Designing a nanobody against a thioredoxin

The site on this thiol reductase thioredoxin posed a problem of mixed chemistry. Its main helix set isoleucines and a proline among charged and polar side chains, with a tryptophan and a tyrosine nearby. Nonpolar surface generally favors burial, whereas a charged group is costly to take out of water unless it finds a partner, and a binder had to reconcile the two.

Target sequence: MRRVTIKNFWSYDSDECNIQIPIIKDLEEIFKGRVVFENINAEENKEEVERYGIKEFPTIIVECNGREKERFIGLTQELFLKKAIERALSECQ

Starting nanobody: QVQLQESGGGLVQPGGSLRLSCIASGRTFSTTLMGWFRQVPGKERTFVSGIGLRRDKPYYVNSVKGRFTISRDRAKNTVYLQMNSLKPEDTAVYYCAAVELPEFPLYWGQGTQVTVSS

All structures and binding outcomes described here were computed, not measured. Numbering runs sequentially along each chain and follows no antibody scheme. Every swap was made in the binder, and each mutant was built from and compared with the working design, the best one up to that point.

In the starting model, the binder's CDR2 loop faced the target's D15 and I19, while CDR3 reached the target's W10, Y12, I21, P22 and K25. L33 in the binder's CDR1 lay against the main helix, and the framework residues F37, E44 and F47 extended the interface.

1. The G50Q+F104Y mutant's predicted affinity for the target decreased. The binder's G50, in CDR2, had only grazed the target's I19. F104, in CDR3, had rested against the target's W10 and I21 and made a backbone hydrogen bond to K25. The mutant could not be placed reliably, so its contacts were unknown. Both swaps added polar groups near nonpolar surface, a possible cost, but their effects could not be separated.

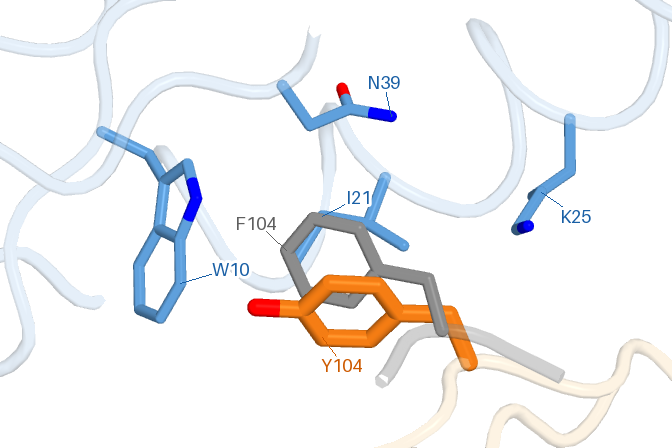
F104Y is shown near the target's W10, I21, K25 and N39, with the old side chain gray, the new one orange and target residues blue. The close-ups each come from a single predicted structure, whose polar contacts are dashed; the text counts only contacts that most of the models share.

2. Carrying G50H+L53Y, the nanobody was predicted to bind more weakly than the working design. The binder's L53, also in CDR2, had made no consistent contact, and the new complex was too uncertain to interpret. This was a second loss involving a larger residue at position 50, which suggested little room beside the target's I19, although neither mutant tested that swap alone.

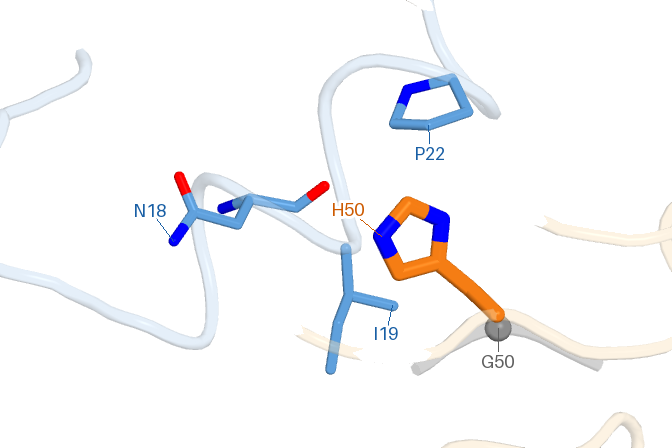
G50H is shown with the target's N18, I19 and P22.

3. With R54H+V99L on the binder, computed affinity fell. R54, in CDR2, had formed a salt bridge with the target's D15 and a hydrogen bond to the backbone of Y12, while V99, in CDR3, had sat against the target's P22. No dependable binding geometry emerged. Histidine is shorter than arginine and mostly uncharged, and leucine takes more room than valine, so either swap could have disturbed the fit.

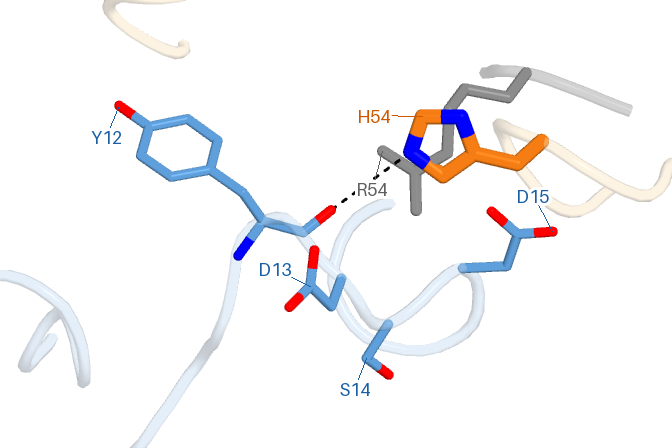
R54H is shown beside the target's Y12, D13, S14 and D15.

4. In the V99G mutant, the modelled interaction with the target was weakened. This single swap removed the side chain that had met the target's P22, and the binder's placement became uncertain. Valine probably supplied a useful nonpolar contact with the proline ring, and glycine may also have loosened CDR3.

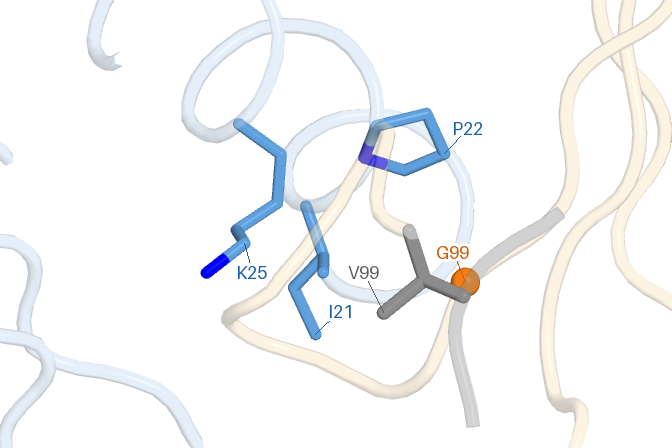
V99G is shown near the target's I21, P22 and K25, with the mutant overlaid on the earlier design's pose.

5. The I51L+R54Y pair compromised predicted affinity. The binder's I51, in CDR2, had only brushed the target's I19, and the mutant yielded no trustworthy arrangement. Tyrosine can donate a hydrogen bond but cannot replace arginine's positive charge beside the target's D15. That was a plausible explanation, though the change at position 51 may have contributed. The starting sequence remained the working design.

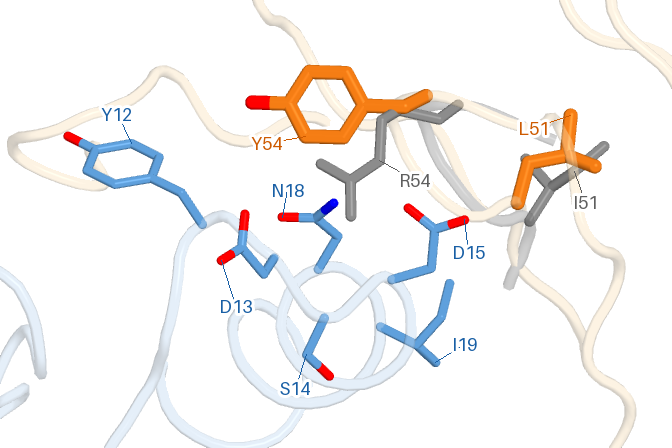
I51L+R54Y is shown with the target's Y12, D15, N18 and I19.

6. For L33F+P102R, the computed verdict was a gain. The binder's L33 had touched the target's N18 and P22, whereas F33 lay against N18 and I19. In CDR3, P102 had skimmed the target's W10 and Y12, and R102 found no regular partner. The binder's F37 picked up the target's I23, but R55 lost its salt bridge to the target's D15 and F104 its hydrogen bond to K25. A broad aromatic face may have suited the helix, or removing proline may have relaxed CDR3. Both swaps entered the working design.

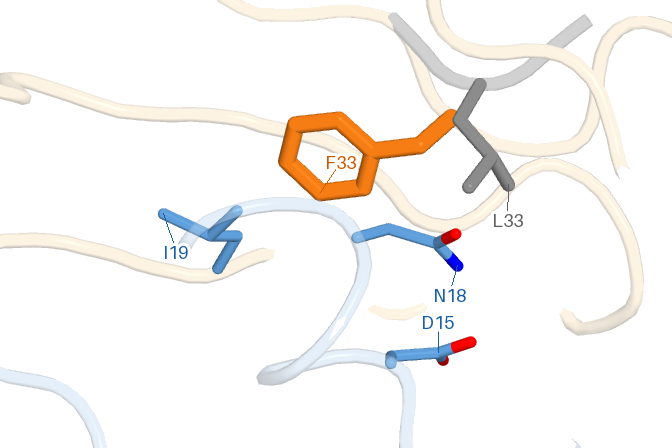
L33F is shown with the target's D15, N18 and I19, the old binder being overlaid on the new pose.

7. The F33W+L106D mutant's predicted affinity decreased sharply. The binder's F33 had covered the target's N18 and I19, and L106, in CDR3, had lain against the target's P22 and K25. The model gave no credible replacement for these contacts. Tryptophan may have been too large, and aspartate, although opposite in charge to lysine, would have been a poor partner for a proline ring.

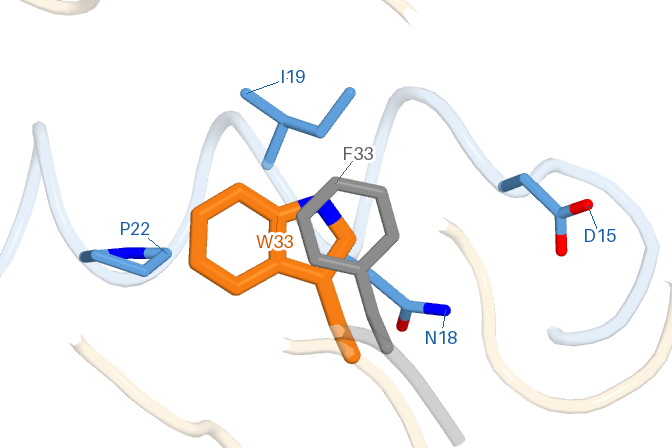
F33W is shown near the target's D15, N18, I19 and P22.

8. Carrying F33E+V99Q, the nanobody was expected to be a much weaker binder, and its position on the target was unresolved. Both swaps put polar groups where nonpolar side chains had met the target's helix, at N18 and I19 for F33 and at P22 for V99. Burying those groups was probably costly, and the glutamate may also have been repelled by the target's nearby D15.

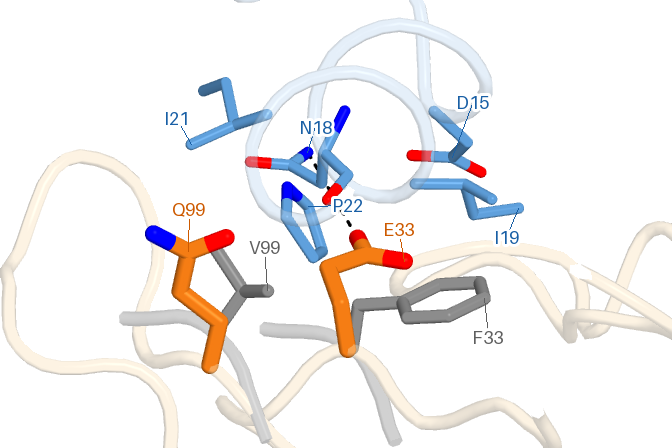
F33E+V99Q is shown with the target's D15, N18, I19, I21 and P22.

9. With G52F+L101P on the binder, computed affinity dropped steeply. G52, in CDR2, had made only glancing contact with the target's D15, while L101, in CDR3, had leaned on the target's Y12. No reliable complex was obtained. The phenyl ring might have crowded the helix, and proline might have bent CDR3 away from its aromatic partner.

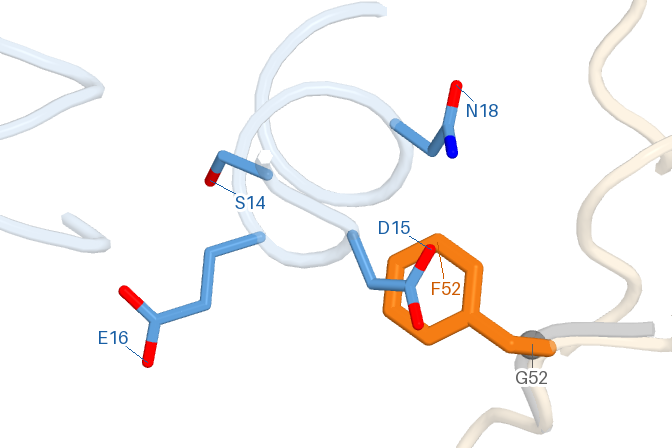
G52F is shown near the target's S14, D15, E16 and N18, with the mutant overlaid on the earlier design's pose.

10. In the G52L mutant, the predicted interaction was weakened, and the binding geometry was again in doubt. Here the swap stood alone. Leucine apparently did not fit beside the target's D15 in this working design, though one side chain could not show whether size or shape was responsible.

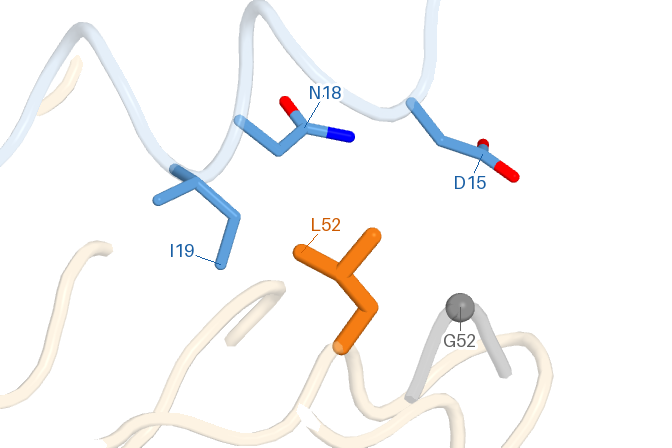
G52L is shown with the target's D15, N18 and I19.

11. The R54S swap compromised modelled affinity. In the working design, the binder's R54 had been hydrogen bonded to the backbone of the target's Y12, and S54 kept no lasting contact. Serine was probably too short to reach. Together with the histidine and tyrosine mutants, this suggested a preference for a long, flexible hydrogen bond donor here.

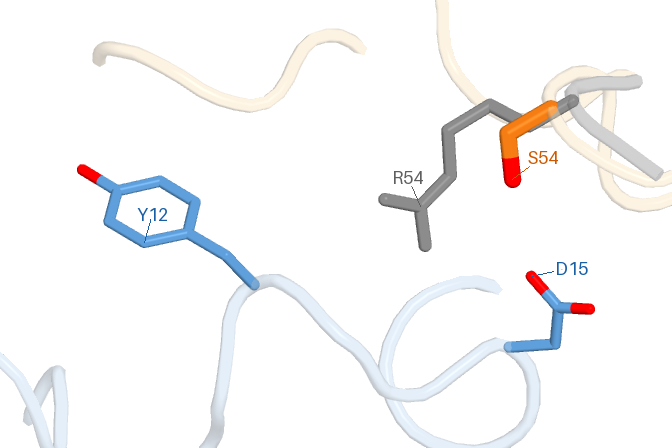
R54S is shown beside the target's Y12 and D15.

12. For R55K, the computed verdict was a large gain. R55, in CDR2, had lacked a steady partner, whereas K55 lay against the target's D15. The binder also shifted. Its F33, F37 and E44 gained the target's P22, D26 and I30, respectively, while F37 left the target's I23 and E44 lost packing against E78 and K82. Since the charge was unchanged, lysine's slimmer end may have fitted better beside the aspartate, though the repositioning could also have mattered. K55 was carried forward.

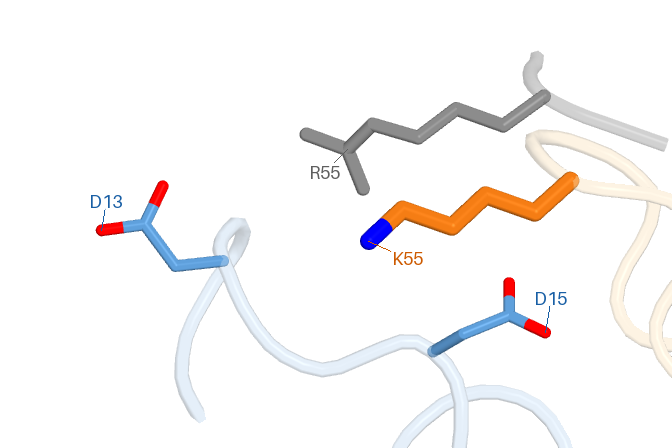
R55K is shown near the target's D13 and D15.

13. The G52I+L106V mutant's predicted affinity increased. The binder's I52 pressed against the target's D15 and N18, which glycine had scarcely reached. V106 met the target's I21, P22 and K25, where leucine had met only K25. The binder moved again, gaining a hydrogen bond from T32 to the target's N18 and regaining contacts with I23 and E78, while giving up the three that F33, F37 and E44 had just acquired. Side chains branched near the backbone may have fitted the helix more snugly. The contrast with G52L could not be assigned to shape alone, because positions 55 and 106 also differed. Both swaps were kept.

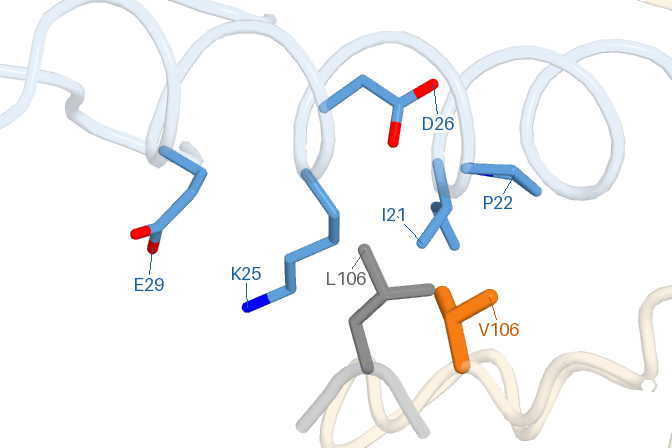
L106V is shown with the target's I21, P22, K25, D26 and E29.

14. Carrying F104L+P105E, the nanobody was predicted to be a stronger binder. L104 kept phenylalanine's contacts with the target's W10, I21 and N39, and exchanged packing against K25 for a backbone hydrogen bond to it. Neither proline nor glutamate at the binder's position 105 engaged the target consistently. Elsewhere, the binder's F47 lost the target's L75, and V99 and L101 lost I21. The contacts did not clearly explain the gain, although CDR3 may have settled into a better backbone geometry. Both swaps joined the working design.

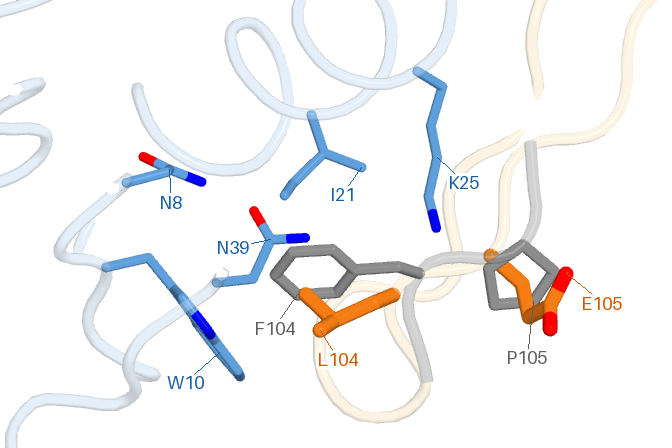
F104L+P105E is shown with the target's N8, W10, I21, K25 and N39.

15. With Y59S on the binder, computed affinity roughly matched that of the working design. Y59, on the CDR2 side, had hydrogen bonded to the target's D15 and rested against D15 and I19, while serine only grazed I19. Those contacts were apparently dispensable, perhaps because other CDR2 residues also engaged the aspartate. With no improvement, Y59 stayed.

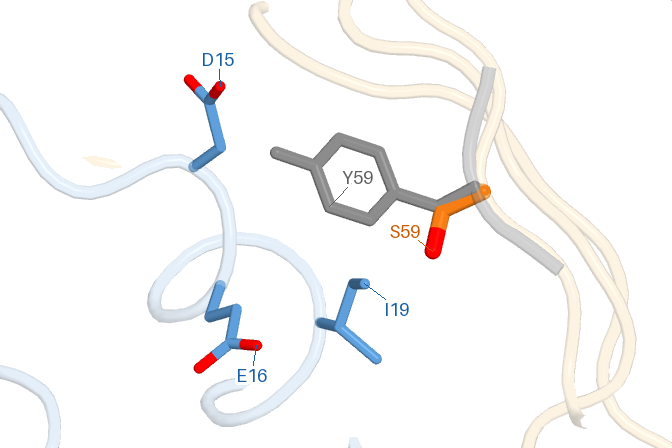
Y59S is shown beside the target's D15, E16 and I19.

16. In the F33R+L104R mutant, the modelled interaction was greatly weakened. The binder's R33 still touched the target's N18 and I19. R104 kept the backbone hydrogen bond to the target's K25 and added a salt bridge to E28 and a hydrogen bond to N39, but it lost W10 and I21 and brought its positive charge close to K25. The binder's K55 also left the target's D15, while F47 regained L75. The new polar bonds probably could not repay the lost nonpolar contact and the repulsion, though arginine beside the target's I19 may have shared the blame.

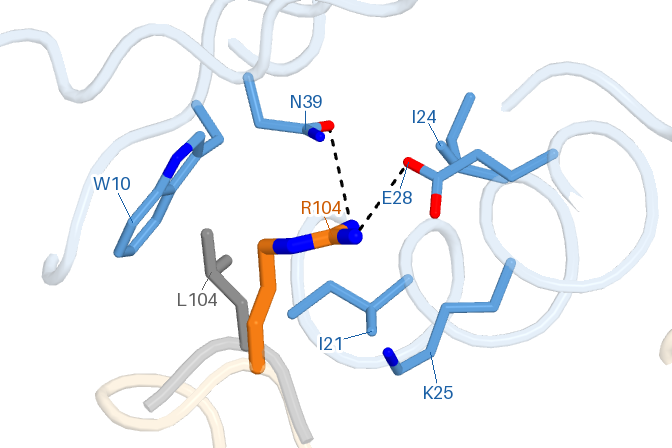
L104R is shown with the target's W10, I21, K25, E28 and N39.

17. The L101F+R102L pair left predicted affinity about the same. The binder's F101 kept leucine's contacts with the target's W10, Y12, C17 and N18 and added S11 and I21. L102 touched the target's Y12, as arginine had, and the binder's F47 regained the target's L75. The wider contact brought no evident benefit, perhaps because leucine at position 101 already covered the useful surface. Neither swap was kept.

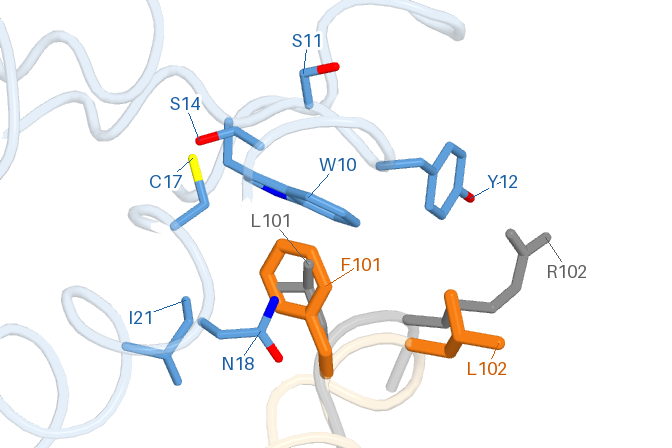
L101F+R102L is shown with the target's W10, S11, Y12, C17, N18 and I21.

The best design overall was mutant 14, which carried L33F+G52I+R55K+P102R+F104L+P105E+L106V. It was predicted to bind far better than the starting nanobody, and its interface was modelled with confidence.

Final nanobody: QVQLQESGGGLVQPGGSLRLSCIASGRTFSTTFMGWFRQVPGKERTFVSGIILRKDKPYYVNSVKGRFTISRDRAKNTVYLQMNSLKPEDTAVYYCAAVELRELEVYWGQGTQVTVSS

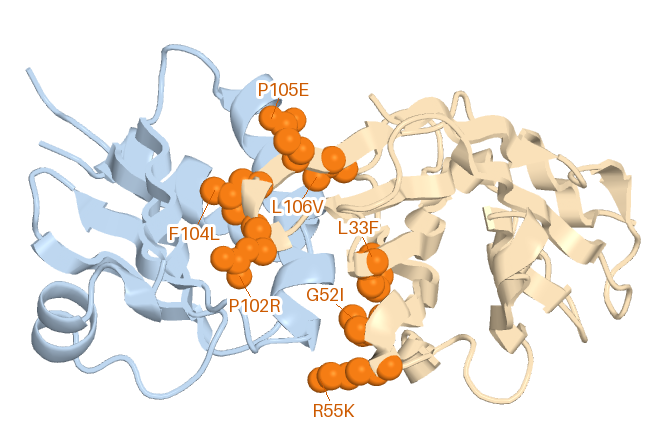
The whole final complex is shown with the target pale blue, the binder pale orange and the side chains that differ from the start as orange spheres.

Taken together, the predictions favored nonpolar cover for the target's main helix and neighboring aromatics. The binder's F33 lay over the target's N18 and I19, with I52 against D15 and N18. In CDR3, V99 and V106 met the target's P22, L101 met W10 and Y12, and L104 met W10 and I21. The framework added F37 and W108 against the target's P22 and F47 against I19. Among these positions, V99 had direct support from a single swap, while F33, I52, L104 and V106 each arrived as half of a pair.

The predictions favored charge where it had a complementary partner. The binder's K55, the clearest single improvement, joined K57 in salt bridges to the target's D15, and the framework's R45 and E44 paired with the target's D26 and K82. Arginine was preferred at the binder's position 54, although it was not among the final model's contacts, while positions 59, 101 and 102 allowed some variation. The changes to avoid were glycine at 99, serine at 54 and, in the background tested, leucine at 52. On the less certain evidence of paired swaps, the predictions also disfavored larger residues at 50, an aromatic ring at 52, tryptophan at 33, proline at 101, and polar or charged side chains at 33, 99, 104 and 106.